The target is a DUF465 domain-containing protein from Phreatobacter, possibly just one domain of it.

Target sequence: MAPSDVYHLAELDQMIERLRADLRDISERAASADGNASEERLADMLATQEARLQDLLAKREEILAKAEKGGRDAG

Starting nanobody, numbered sequentially along the chain: QVKLQESGGGLVQPGESLTLSCAVSVRDLSNYQMGWYRQAPGKQREMVASISVLLITIYLDSVKGRFTVSRDNTKNTVKLQMNSLKPEDTAIYYCNALRVTSGGPSNYWGQGTQVTVSS

All structures and binding outcomes here are predictions from modelled interfaces, not measurements.

The first mutant is S52Y, in the binder's CDR2, where the serine hydrogen-bonds to target E50. The binder bearing S52Y is predicted to outperform the starting design and becomes the incumbent. The tyrosine packs against target L23 and E50 and hydrogen-bonds to S27 and the L23 backbone. The backbone of binder V53, L54 and L55 now bonds to E50, while binder Q33 and M47 lose their hydrogen bonds. A larger side chain probably fills space the serine leaves empty and helps seat the loop.

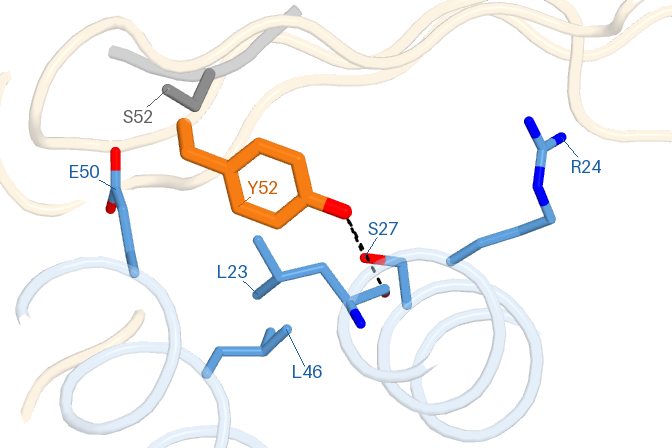
S52Y near target L23, S27 and E50, with the old side chain gray, the new one orange and target residues blue. These views use one predicted model apiece and draw its polar contacts as dashes; a bond that most other predictions lack is treated as absent in the text.

I56T replaces a CDR2 isoleucine lying against target E50, L53 and Q54. The predicted effect on binding is favorable, so T56 is carried forward. Threonine gives up the L53 contact but hydrogen-bonds to E50 and Q54, with its backbone also bonding to E50. A small hydroxyl-bearing residue seems to suit these polar neighbors better than pure hydrocarbon.

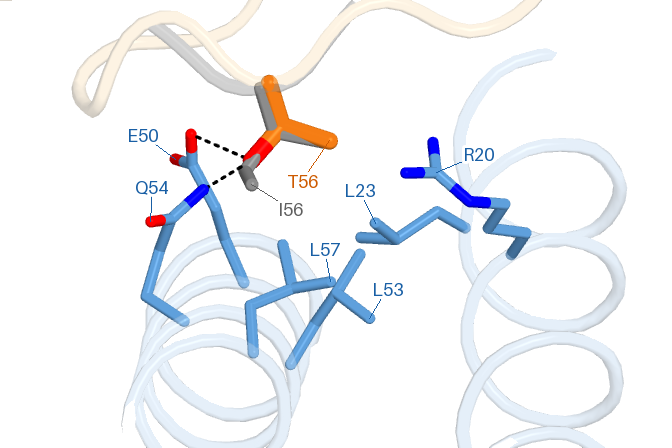
I56T beside target E50, L53 and Q54.

Y52K/L54N changes both the new tyrosine, which spans target L23, S27 and E50, and a CDR2 leucine that rests on target E50 and Q54. Against the incumbent, the pair sharply lowers predicted affinity and is dropped. No reliable pose emerges. Both replacements trade hydrophobic surface for polar groups, but their effects cannot be separated.

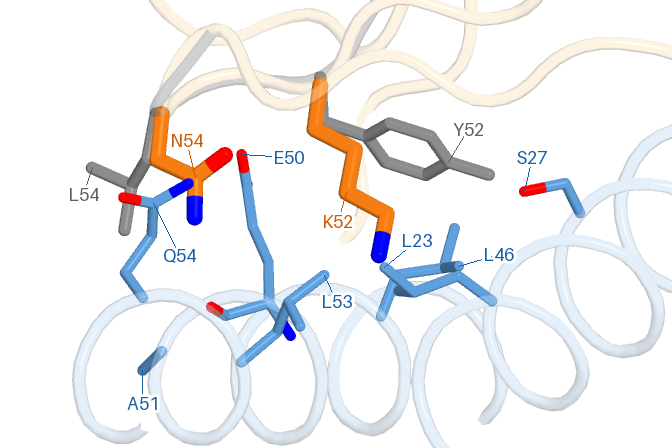
Y52K/L54N overlaid on the earlier design's pose, near target L23, S27, E50 and Q54.

In CDR3, P105H replaces a proline that by now only grazes target E39. This mutant is predicted to perform like the incumbent, so proline stays. Histidine packs against E39, but binder V100 loses contact with target A47, which may make it an even trade.

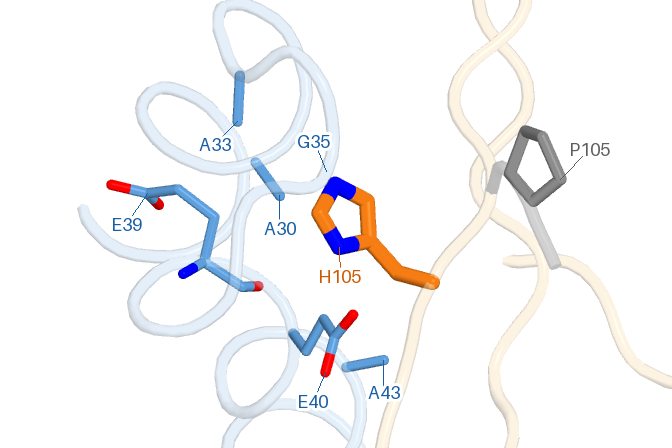
P105H near target E39 and E40, with the old binder overlaid on the new pose.

L54F puts an aromatic ring in place of the leucine, whose side chain touches target E50 and Q54 and whose backbone bonds to E50. The modelled result is unfavorable, and leucine stays. Phenylalanine makes the same contacts, so they don't explain the loss. A flat ring may simply fit this helix surface less well.

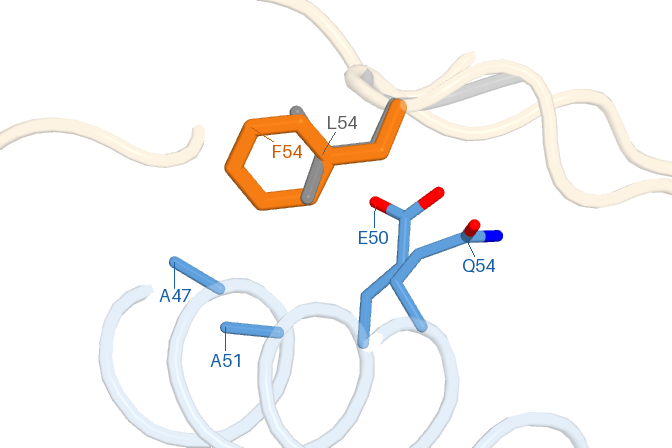
L54F beside target E50, A51 and Q54.

S106T adds a methyl group to a CDR3 serine that hydrogen-bonds to target E39. Predicted affinity stays at about the incumbent's level, and the replacement is not kept. Threonine preserves the bond and adds one through its backbone, but apparently offers E39 much the same chemistry as serine.

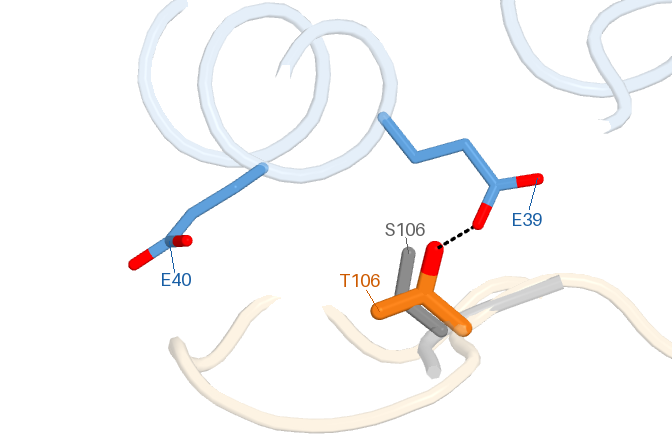
S106T next to target E39 and E40.

L54E brings a negative charge to the leucine's place against target E50 and Q54. The binder bearing it is predicted to fall far short of the incumbent, which stands. The packing partners and the backbone bond to E50 are unchanged. Repulsion between the two glutamates plausibly adds to the cost of losing leucine.

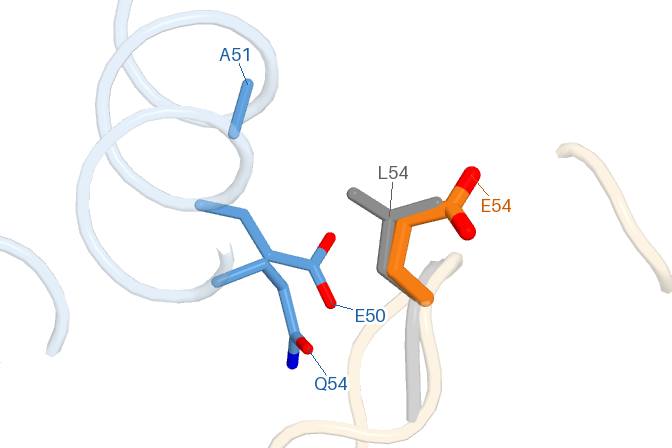
L54E with target E50, A51 and Q54.

Q33N shortens a CDR1 glutamine that now has only marginal contact with target S27. The prediction is favorable, and this mutant becomes the incumbent. Asparagine merely brushes target L46 and E50. Elsewhere, binder L98 shifts from target L46 to A43, while binder V100 and N107 lose packing on target A47 and A31, respectively. These contacts offer no clear explanation for the gain.

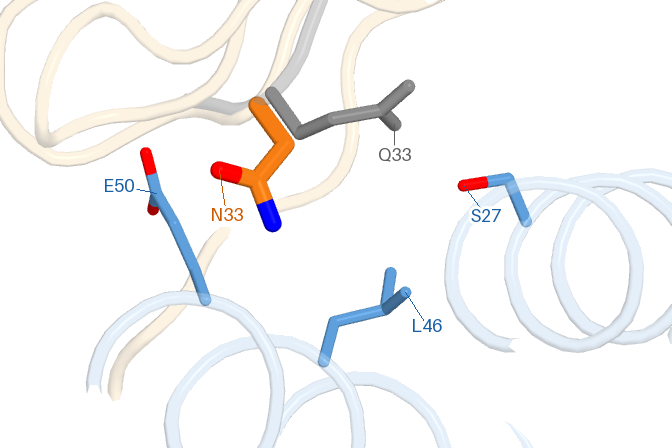
Q33N near target S27, L46 and E50.

L98F enlarges a CDR3 leucine that sits on target A30 and A43. With the incumbent as the baseline, predicted affinity is about unchanged, so leucine remains. The ring keeps both alanines and extends to target E39, L42 and L46, and binder W109 gains a bond to the target A31 backbone. However, binder Y52 loses target L46, and binder P105 and N107 lose packing on target N36 and E39. Gains and losses may cancel.

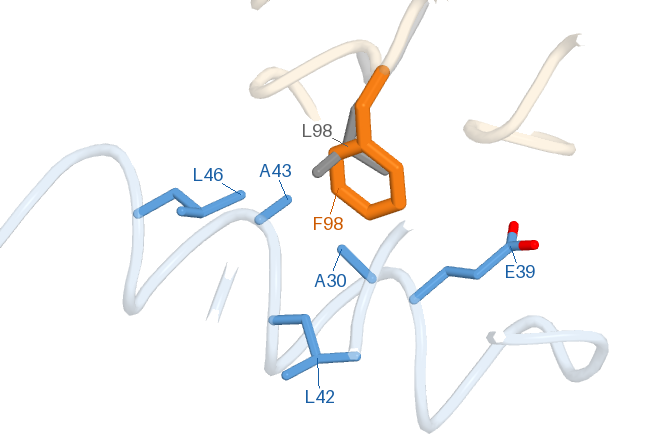
L98F among target A30, E39, L42, A43 and L46.

L54T tries a smaller, polar residue for the leucine, which in the incumbent covers target A51 as well as E50 and Q54. This binder is predicted to underperform the incumbent badly and is discarded. The model cannot place it with confidence. Threonine branches close to the backbone and may lack the reach and shape to cover that patch.

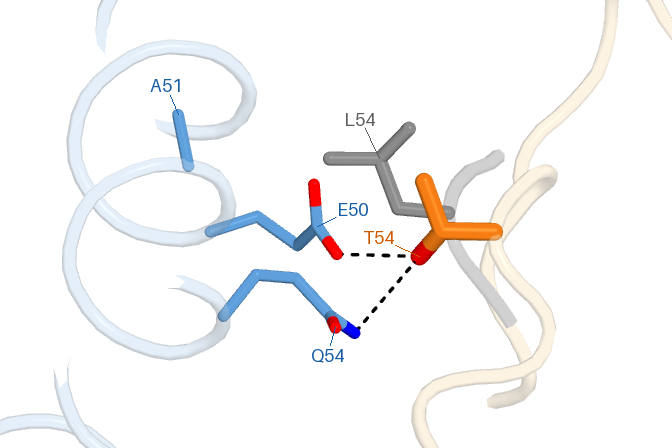
L54T near target E50, A51 and Q54.

L54W places a much larger residue over the same target E50, A51 and Q54 patch. The computed effect is strongly unfavorable, and leucine again stays. Tryptophan retains the E50 contacts but loses A51 and Q54, and binder P105 comes away from target N36. Taken with the other replacements here, this suggests that leucine's particular shape matters beyond its hydrophobicity.

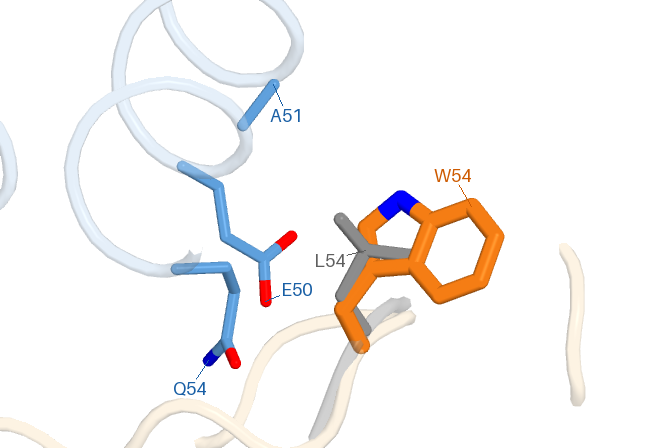
L54W alongside target E50, A51 and Q54.

L98F/S106H changes the leucine on target A30 and A43 together with the serine whose backbone bonds to target E39. Relative to the incumbent, the pair raises predicted affinity, and both replacements are carried forward. F98 makes the same contacts as it does alone. H106 keeps the backbone bond, packs against target E39 and E40 and hydrogen-bonds to E40, which the backbone of binder G103 now engages too.

Since L98F alone is neutral, histidine appears to make the difference, probably by reaching a glutamate that serine and threonine miss. It is never tested without F98, so it may depend on that ring.

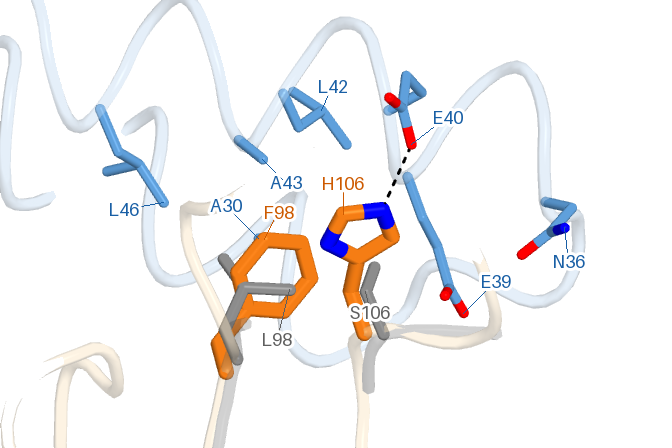
L98F/S106H with target A30, E39, E40, L42, A43 and L46.

F98P removes the ring that lies across target A30, E39, L42, A43 and L46. The proline mutant is predicted to underperform the incumbent, so F98 stays. Proline only skims A30, binder G103 and H106 lose their bonds to target E40, and H106 no longer packs on E39. A sizeable hydrophobic residue here likely supports the rest of CDR3, though proline may also distort the backbone.

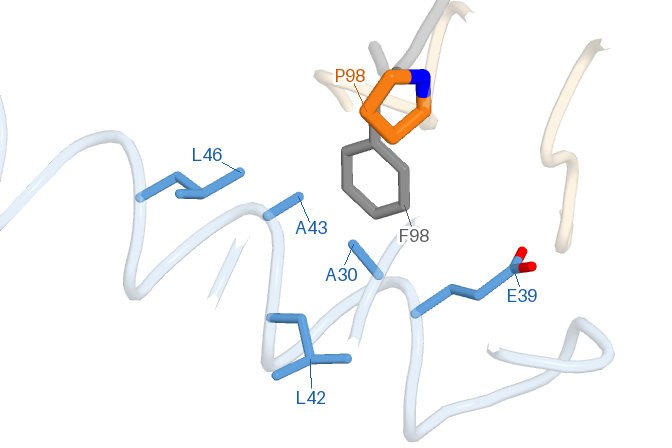
F98P near target A30, L42, A43 and L46.

L54I/G103W swaps the leucine on target E50, A51 and Q54 for its isomer and adds bulk at the CDR3 glycine whose backbone bonds to target E40. The prediction is very unfavorable, and neither replacement is kept. There is no trustworthy pose to inspect. Altered branching at 54 or crowding at 103 could be responsible, and this mutant cannot tell us which.

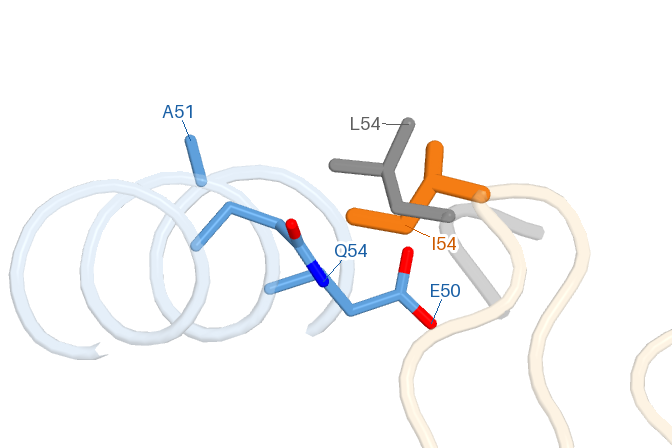
The L54I replacement near target E50, A51 and Q54.

T57D alters a CDR2 threonine whose backbone hydrogen-bonds to target R20. Compared with the incumbent, it greatly lowers predicted affinity and is set aside. No convincing pose is found. An acid might seem a natural partner for arginine, but the existing bond does not use the side chain. Threonine may instead help hold the local backbone in shape.

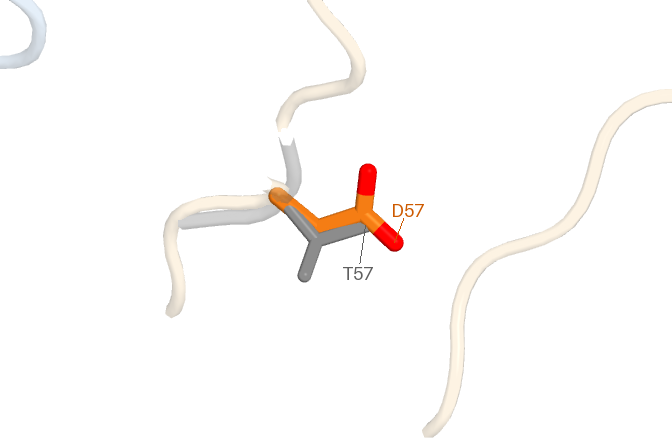
T57D overlaid on the earlier design's pose, with no target residue close enough to be drawn.

Y52M replaces the tyrosine that packs on target L23 and E50 and bonds to S27 and the L23 backbone. The binder bearing methionine is predicted to match the incumbent roughly, so tyrosine is retained. Methionine packs on target L23, L46 and E50 without those hydrogen bonds. Binder M47 regains target S27, while binder I58 loses target R20. Filling this space with a largely nonpolar side chain seems to matter more than the hydroxyl.

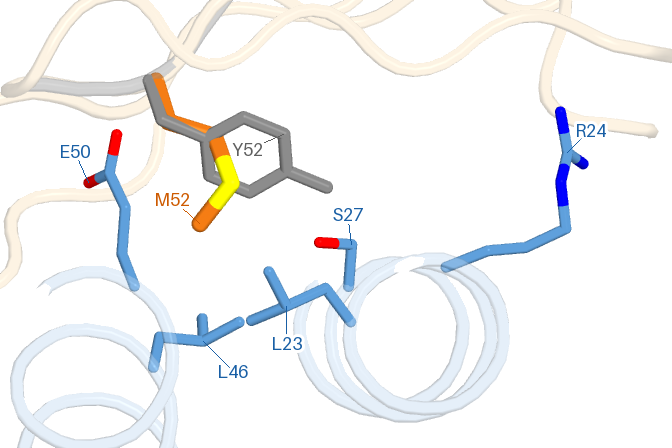
Y52M among target L23, S27, L46 and E50.

The best design overall carries Q33N/S52Y/I56T/L98F/S106H. It has a confidently modelled interface and is predicted to bind far better than the starting nanobody.

Final sequence: QVKLQESGGGLVQPGESLTLSCAVSVRDLSNYNMGWYRQAPGKQREMVASIYVLLTTIYLDSVKGRFTVSRDNTKNTVKLQMNSLKPEDTAIYYCNAFRVTSGGPHNYWGQGTQVTVSS

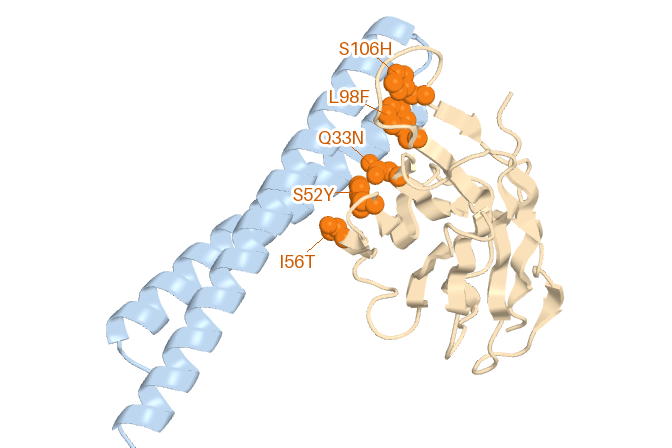
The final complex, with the target pale blue, the binder pale orange and side chains that differ from the start as orange spheres.

The predictions favor a binder that wraps CDR2 around target E50, using backbone hydrogen bonds from binder residues 53 to 56. Binder position 52 wants a large, mostly nonpolar side chain against target L23, either tyrosine or methionine. Position 54 favors leucine over target E50, A51 and Q54, and position 56 favors threonine for bonding to E50 and Q54. Threonine is also preferred at 57, whose backbone meets target R20. Asparagine beats glutamine at 33, for unclear reasons.

In CDR3, the predictions favor a hydrophobic residue at 98 on the target's A30 and A43 patch, with the best result from phenylalanine there and histidine at 106 engaging target E39 and E40. Binder Y37, N107 and W109 gather around target A31, and M47 lies on target R24 and E28, though none of those binder positions is varied.

The replacements to avoid, as modelled, are aromatic residues, threonine or glutamate at 54, aspartate at 57 and proline at 98. Y52K/L54N and L54I/G103W are also disfavored as pairs.